The target is an HTH merR-type domain-containing protein from unclassified Chloroflexota: MAANYRKRDSLPARMLTVSEVAEVLHVHPNTVRAWSRSGLLKAYRVGYRQDRRFKLQDINEFLISKQM

The starting binder is a nanobody (VHH): QVQLQESGGGLVQPGGSLRLSCAASGLTVRRRGMGWFRQAPGKEREFVAMILLRIDLTDYADSVKGRFTISRDNGKNTVYLQMDSLKPEDTAVYYCAALSKPVFFSREEEDYASWGQGTQVTVSS

Predicted complex (target, then binder):
């Protein structure tokens, strides 16, 4: 399947929680949640509780687009 | 602004170990990743490992996975690279580096703005 193309993806598969993103970016967790609700930072909902998770690549792209 | 100083390089036999240190001074880089690159004679500088200090997120080049461990000092702006099971192909100048805005995590050399002067590691019998 073409989808199994080896990615140049060297980033860890580990996703970050809201609190981890908040810590890395030095913002309140509610700010991260607001970014997720507005679509500025894509969140993945996981498990029964639908906890938010964030990919490292998406966070990098968000920072690039916002802090340029 | 940010100054990086490597130490701990030297000559070691194959199978041996070394621990490199990188002390950061000046403005804090704790919110950005720090990492190690290396350059062997006649080769391009390559990514070795990096750590994002505030949440202990780490990443390694495939060639060093399982043999090298990146870590940080609690309470200091010092990053370490523990190098075990060293091989002749690990011979290189090792550079400590710190990421620049806007990214917080990267393997790409061009995303690192602050660099140390390098420390020589030689693995030879």
């Amino acid at each position: 399947m073409a989808a199994n193309y080896r990615k140049r993806d060297s980033l860890p598969a580990r996703m970050l929680t809201v609190s981890e993103v908040a810590e890395v970016l030095h913002v309140h967790p509610n700010t991260v949640r607001a970014w997720s609700r507005s679509g500025l930072l894509k969140a993945y909902r996981v498990g029964y509780r639908q906890d938010r998770r964030f990919k490292l690549q998406d966070i990098n792209e968000f920072l690039i687009s916002k802090q340029m | 602004q940010v100054q990086l100083q490597e130490s701990g390089g030297g000559l070691v036999q194959p199978g041996g170990s070394l621990r490199l240190s990188c002390a950061a001074s000046g403005l804090t880089v704790r919110r950005r990743g720090m990492g190690w690159f290396r350059q062997a004679p006649g080769k391009e500088r390559e990514f070795v490992a990096m750590i994002l200090l505030r949440i202990d997120l780490t990443d390694y080049a495939d060639s060093v996975k399982g043999r090298f461990t990146i870590s940080r000092d609690n309470g200091k702006n010092t990053v370490y690279l523990q190098m075990d099971s060293l091989k002749p192909e690990d011979t290189a100048v090792y550079y400590c580096a710190a990421l620049s805005k806007p990214v917080f995590f990267s393997r790409e050399e061009e995303d690192y703005a602050s660099w140390g002067q390098g420390t020589q590691v030689t693995v030879s019998s």

The site includes target helix residues E20, E23, V24, L56, I59, N60, L63 and I64, target loop residues R14, L16 and H26, and the target stretch from R8 to P12. The nanobody meets it mainly through CDR2 and CDR3. Numbering runs sequentially along each chain, without an antibody scheme, and residues belong to the nanobody unless marked as the target's. However plausible, the structures and binding effects here are computed, not measured.

## Variant 1

In CDR3, V103 touches target N60 and I64, while F105 lies against target L11, P12 and L56. How do V103L and F105Y affect predicted binding?

Result: Negatively. No reliable pose emerges, so contacts cannot explain the loss. The starting sequence remains the working design, which changes only when a variant improves on it.

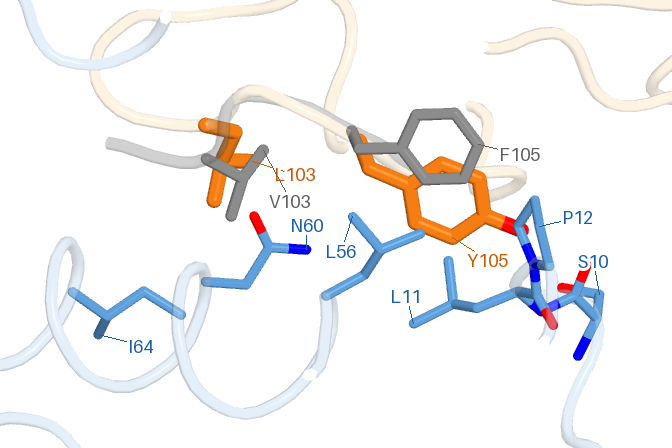
F105Y and V103L are overlaid on the earlier pose near target P12, L56, N60 and I64, with old side chains gray, new ones orange and target residues blue. Throughout, dashed lines are the polar contacts of just the one model drawn; some don't hold up in repeat predictions, and the text doesn't count them.

## Variant 2

L57 touches target R14 and L56, D59 meets target P12, V103 meets target N60 and I64, and K101 has no lasting partner. Is the target expected to be bound less tightly after L57Y, D59H, K101R and V103L?

Result: Yes, less tightly. The nanobody's placement is uncertain, and no single mutation can be blamed.

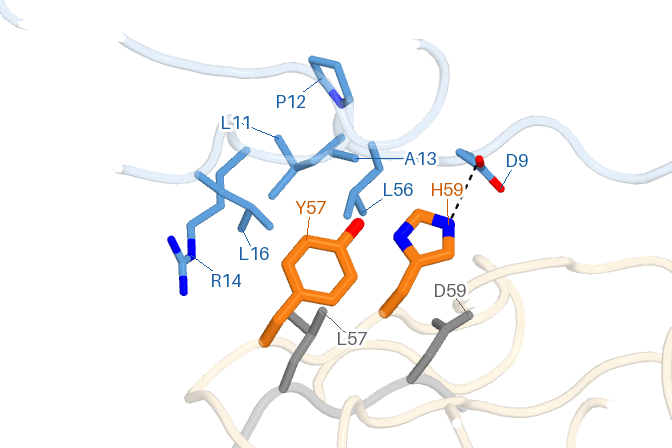
L57Y and D59H appear near target P12, R14 and L56.

## Variant 3

R31 hydrogen-bonds to target H26 and R107 to target S10. F104 sits among target V24, L56, I59, N60 and L63, while R32 has no stable contact. Before R31K, R32N, F104M and R107D go on an order sheet, are they predicted to hurt binding?

Result: Yes, predicted binding suffers. There is no dependable structure to show why.

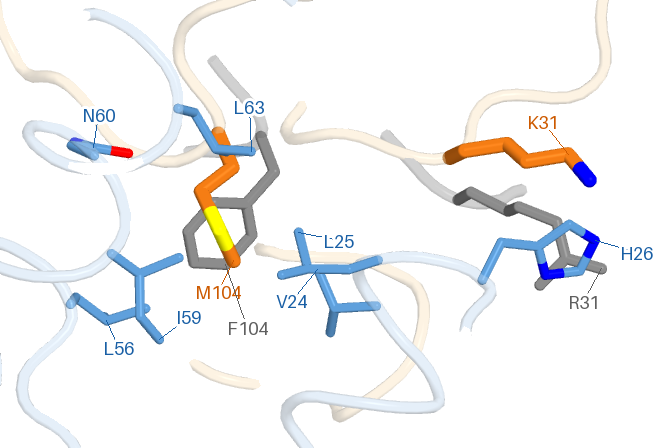
F104M and R31K appear with target V24, H26, I59 and L63.

## Variant 4

R54 in CDR2 forms a salt bridge with target E23, and R107 in CDR3 hydrogen-bonds to target S10. How does modelled binding respond to R54Y and R107T?

Result: It weakens. Y54 rests on target E23 without the charge pairing, and T107 leaves target S10. I55 also loses target E23, and V103 loses target N60. These losses may add up.

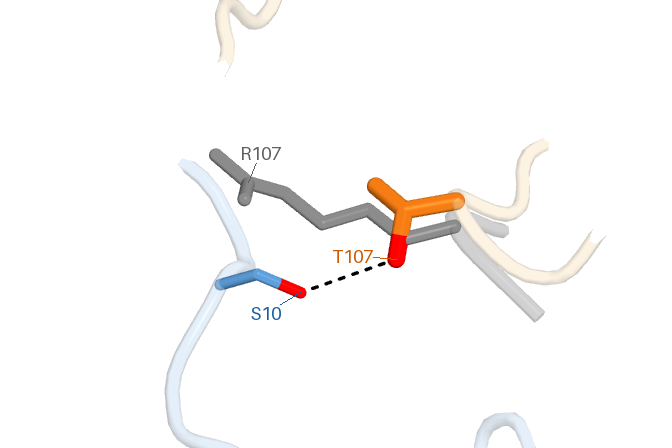
R107T is shown beside target S10.

## Variant 5

V103 contacts target N60 and I64, and the F105 ring covers target L11, P12 and L56. Will V103L and F105I loosen the predicted grip?

Result: Yes, it loosens, and the pose is unresolved. Removing the ring may contribute, although that change is not isolated.

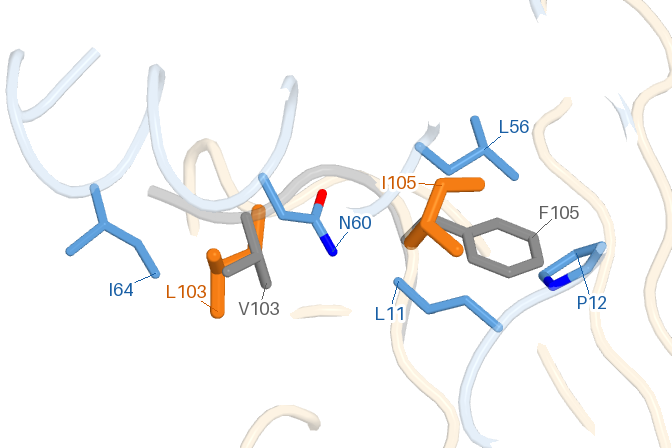
F105I and V103L appear near target L11, P12, L56 and N60.

## Variant 6

P102 leans on target L63 and I64, and F104 contacts target V24, L56, I59, N60 and L63. Would ordering P102S with F104V mean accepting weaker predicted binding?

Result: No, the pair is predicted to help, and joins the working design. The pose shifts: S102 only grazes the target, while V104 meets target V24 and I59 and keeps the backbone hydrogen bond to target N60. R32 now reaches target V24 and L25, though R31 stops resting on target H26 and V103 leaves target I64. A smaller hydrophobic side chain and a freer backbone may let the nanobody settle differently.

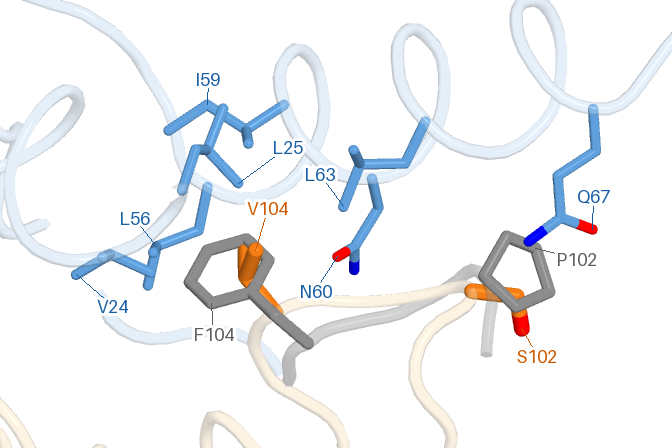
F104V and P102S are shown with target V24, I59, N60 and L63.

## Variant 7

R32 in CDR1 lies on target V24 and L25, while I55 in CDR2 nestles among target L16, E20, E23 and V24. How is computed binding affected by R32F and I55P?

Result: Negatively. F32 finds no lasting contact, P55 keeps only target E20, and R107 loses its hydrogen bond to the target S10 backbone. Reduced packing is the likely cost.

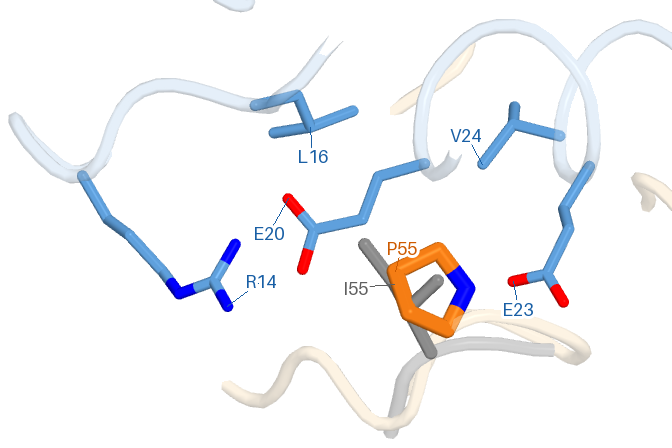
I55P appears among target L16, E20, E23 and V24.

## Variant 8

R31 now lacks a stable partner. F105 touches target L11, P12 and L56, with a backbone hydrogen bond to target N60. Should we expect looser binding after R31N and F105Y?

Result: No, tighter binding is predicted, and both are carried forward. Y105 keeps the same contacts, and N31 stays free. R54 gains target V24, while L57 loses target L56. These small differences do not clearly explain the gain.

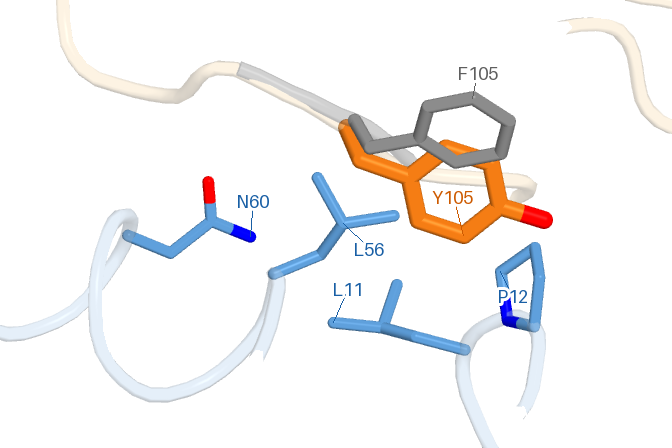
F105Y is shown against target L11, P12, L56 and N60.

## Variant 9

R30, N31 and K101 make no persistent contact, and V103 touches target N60. Before anyone orders R30D, N31Y, K101G and V103I, do they hurt modelled binding?

Result: Yes, it suffers. I103 adds target I64, and the other three remain unengaged. However, V29 loses target H26, R32 loses target L63 and R54 loses target V24. Residues outside the interface may help position those within it.

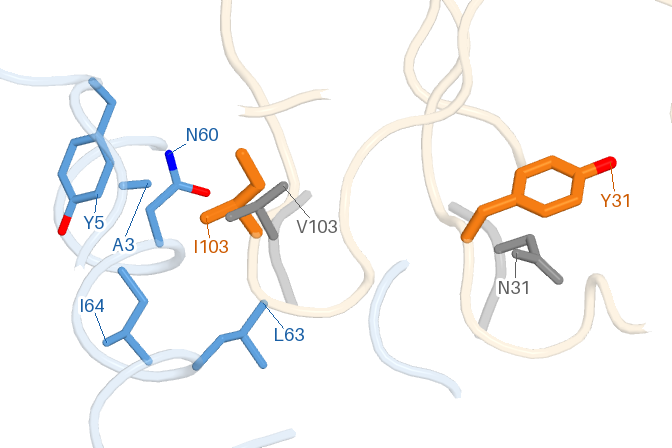
V103I and N31Y appear with target A3, Y5, N60 and I64.

## Variant 10

D59 touches target P12, S102 brushes target N60, L63 and I64, V103 meets target N60, and Y105 covers target L11, P12 and L56. What do D59S, S102T, V103G and Y105N do to predicted binding?

Result: They weaken it greatly. No trustworthy pose is found, but stripping hydrophobic surface from CDR3 is a plausible cause.

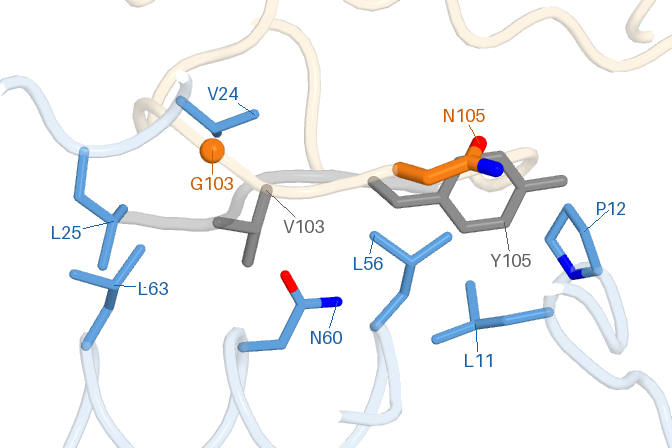
Y105N and V103G are overlaid on the earlier pose near target L11, P12, L56 and N60.

## Variant 11

S102 skims target N60, L63 and I64, while Y105 spans target L11, P12 and L56. Will the target be held less tightly in the prediction after S102A and Y105L?

Result: Yes, far less tightly. A102 gains a backbone hydrogen bond with target M68. L105 keeps the bond to target N60 but lies only against target P12, and R32 loses target V24. Leucine probably cannot replace a broad, flat ring here.

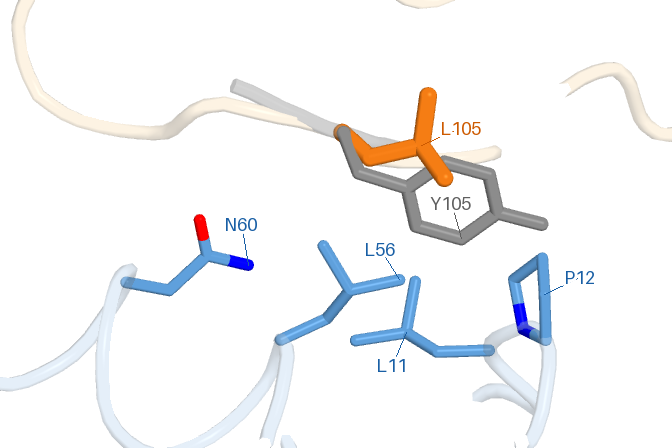
Y105L appears beside target L11, P12, L56 and N60.

## Variant 12

R32 stretches across target V24, L25 and L63, and S102 lightly meets target N60, L63 and I64. If R32K and S102E were ordered, would binding be expected to suffer?

Result: Yes, it is predicted to weaken. K32 keeps the same partners, and E102 makes only glancing contact, so the contacts leave the decline unexplained.

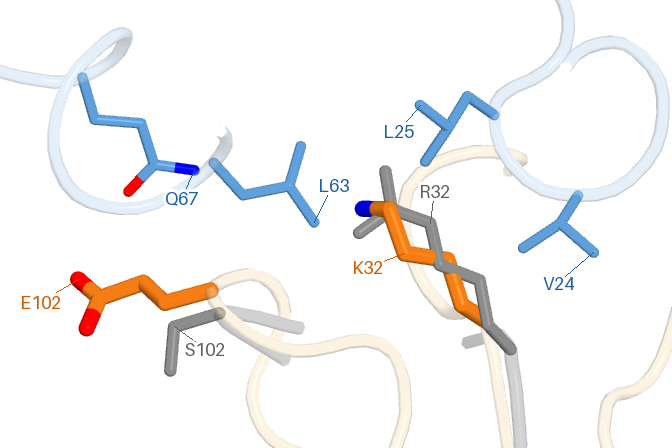
R32K and S102E appear with target V24, L25, L63 and Q67.

## Variant 13

R54 pairs with target E23, hydrogen-bonds to target H26 and touches target V24. Y105 rests on target L11, P12 and L56. How does predicted binding fare with R54K and Y105K?

Result: Much worse, with no reliable placement. A charged lysine at 105 probably suits that nonpolar patch poorly, though R54K may contribute.

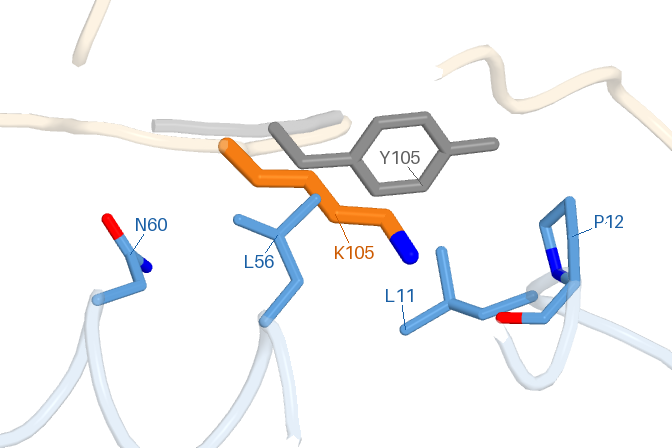
Y105K is shown near target L11, P12, L56 and N60.

## Variant 14

V29 touches target H26, and L57 touches target R14. V104 meets target V24, I59 and L63, and Y105 meets target L11, P12 and L56. Is the modelled hold looser after V29P, L57V, V104S and Y105R?

Result: Yes, much looser. The pose is uncertain, but polar side chains at 104 and 105 are likely a poor match for these hydrophobic surfaces.

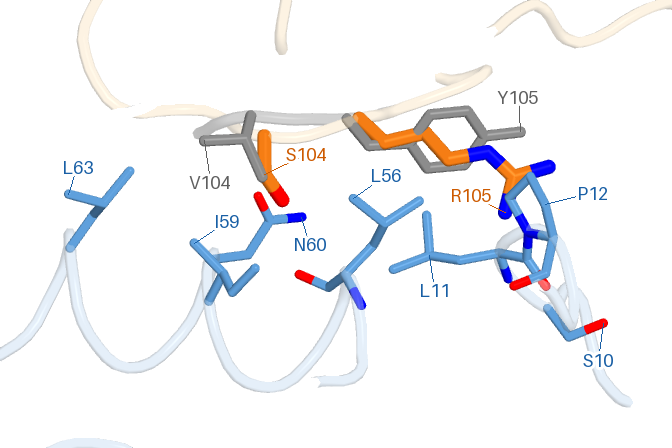
V104S and Y105R are overlaid on the earlier pose near target P12, L56, I59 and L63.

## Variant 15

R32 contacts target V24, L25 and L63, while R54 engages target E23, V24 and H26. Before R32P and R54K are ordered, do they harm computed binding?

Result: Yes, it suffers. P32 scarcely reaches target V24. K54 still touches target E23 and V24, but without the salt bridge or hydrogen bonds. Proline's short reach may account for part of the loss.

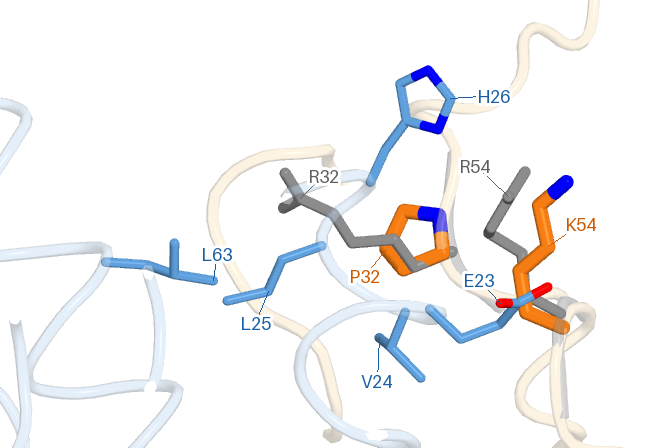
R54K and R32P appear with target E23, V24, L25, H26 and L63.

## Variant 16

V29 rests on target H26, G33 has no regular partner, R54 bonds to target E23 and H26, and V103 touches target N60. How is predicted binding affected by V29P, G33A, R54S and V103L?

Result: Positively, and all four enter the working design. P29 keeps target H26, A33 stays free, and S54 touches target E23 without a salt bridge. L103 adds target I64, while R32 loses target V24. A stiffer CDR1 or leucine's longer reach may help. V103L also appeared in losing variants, so it cannot simply take the credit.

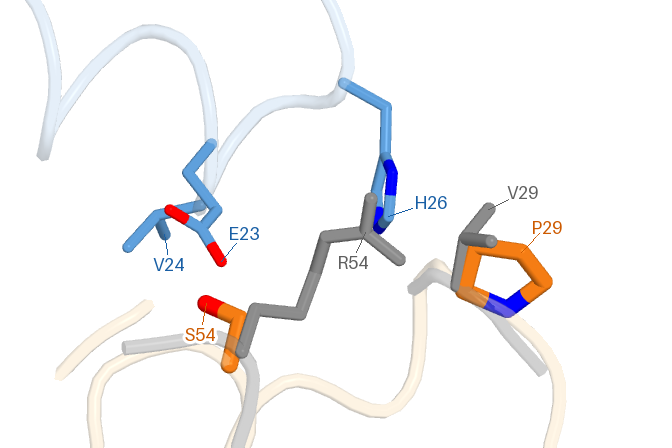
R54S and V29P are shown beside target E23, V24 and H26.

## Variant 17

S54 touches target E23, and I55 meets target L16, E20, E23 and V24. L103 lies on target N60 and I64, and Y105 on target L56. Will predicted binding be less tight after S54R, I55F, L103I and Y105L?

Result: Yes, far less tight. R54 restores the salt bridge, F55 loses target E23, I103 keeps both partners, and L105 touches target P12 and L56. L52 loses target V24. The contacts hardly explain so large a drop, but Y105L is shared with variant 11, suggesting again that the ring matters.

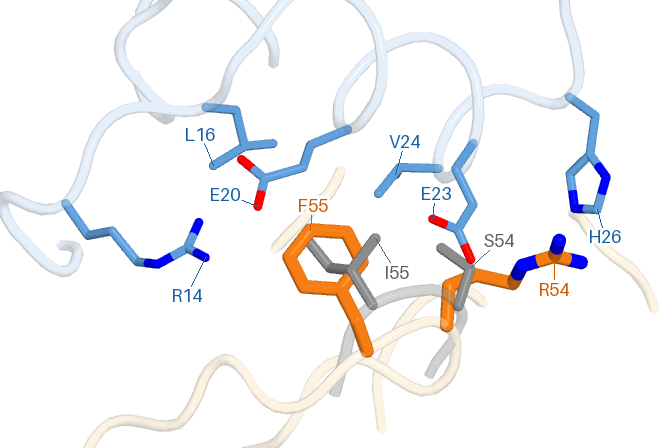
I55F and S54R appear among target L16, E20, E23 and V24.

## Variant 18

R32 touches target L25 and L63, and L52 touches target V24. S102 grazes target N60, L63 and I64, and L103 meets target N60 and I64. Would an order with R32I, L52Y, S102R and L103Y sacrifice predicted binding?

Result: Yes, it weakens. R102 hydrogen-bonds to target Q67, but I32 reaches only target V24, Y52 makes faint contact and Y103 loses target I64. V104 trades target V24 for target L56. The bulkier residues may disturb the fit.

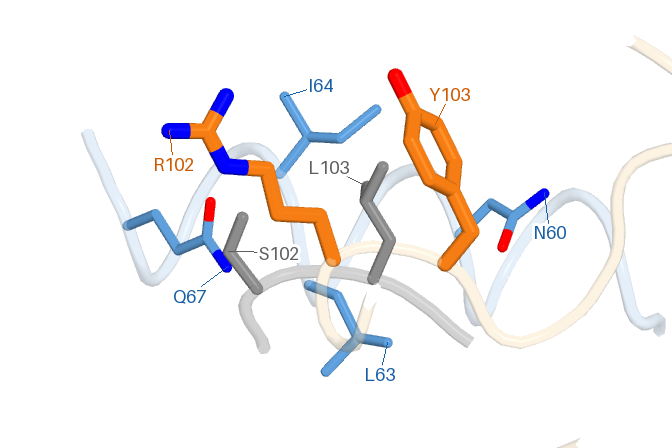
S102R and L103Y appear near target N60, L63, I64 and Q67.

## What the target favors

Variant 16 is the best design overall, with a confidently modelled interface and far better predicted binding than the start. It carries V29P, N31 from R31N, G33A, R54S, P102S, V103L, F104V and F105Y.

Final sequence: QVQLQESGGGLVQPGGSLRLSCAASGLTPRNRAMGWFRQAPGKEREFVAMILLSIDLTDYADSVKGRFTISRDNGKNTVYLQMDSLKPEDTAVYYCAALSKSLVYSREEEDYASWGQGTQVTVSS

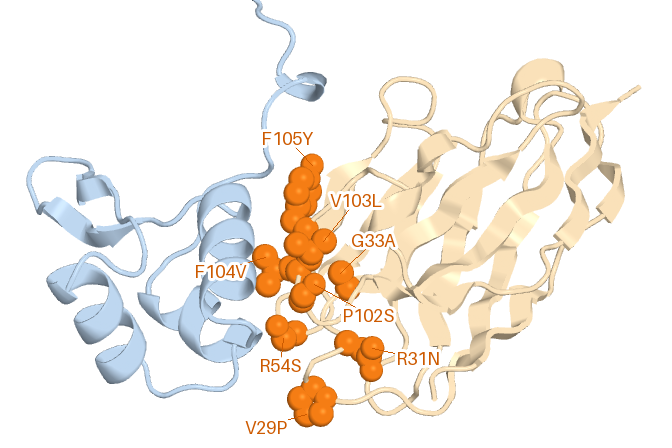
The final complex shows the target in pale blue and the nanobody in pale orange, with side chains that differ from the start as orange spheres.

The predictions favor a largely hydrophobic interface, although mutations always come in groups and individual preferences are inferred. In CDR3, they favor leucine at 103 against target N60 and I64, a compact valine at 104 against target V24 and I59, and an aromatic ring at 105 against target L56. The backbones of 104 and 105 both hydrogen-bond to target N60.

In CDR2, they favor aliphatic side chains: L52 on target V24, L57 on target R14, and I55 among target L16, E20, E23 and V24. Serine suffices at 54 in this design, so the salt bridge appears dispensable. In CDR1, proline at 29 fits against target H26, and a long arginine at 32 is favored over target L25 and L63.

Above all, the predictions argue against removing the ring at 105. They also discourage replacing R32 or I55, making 104 polar, and counting on a new hydrogen bond or salt bridge to offset disturbed packing.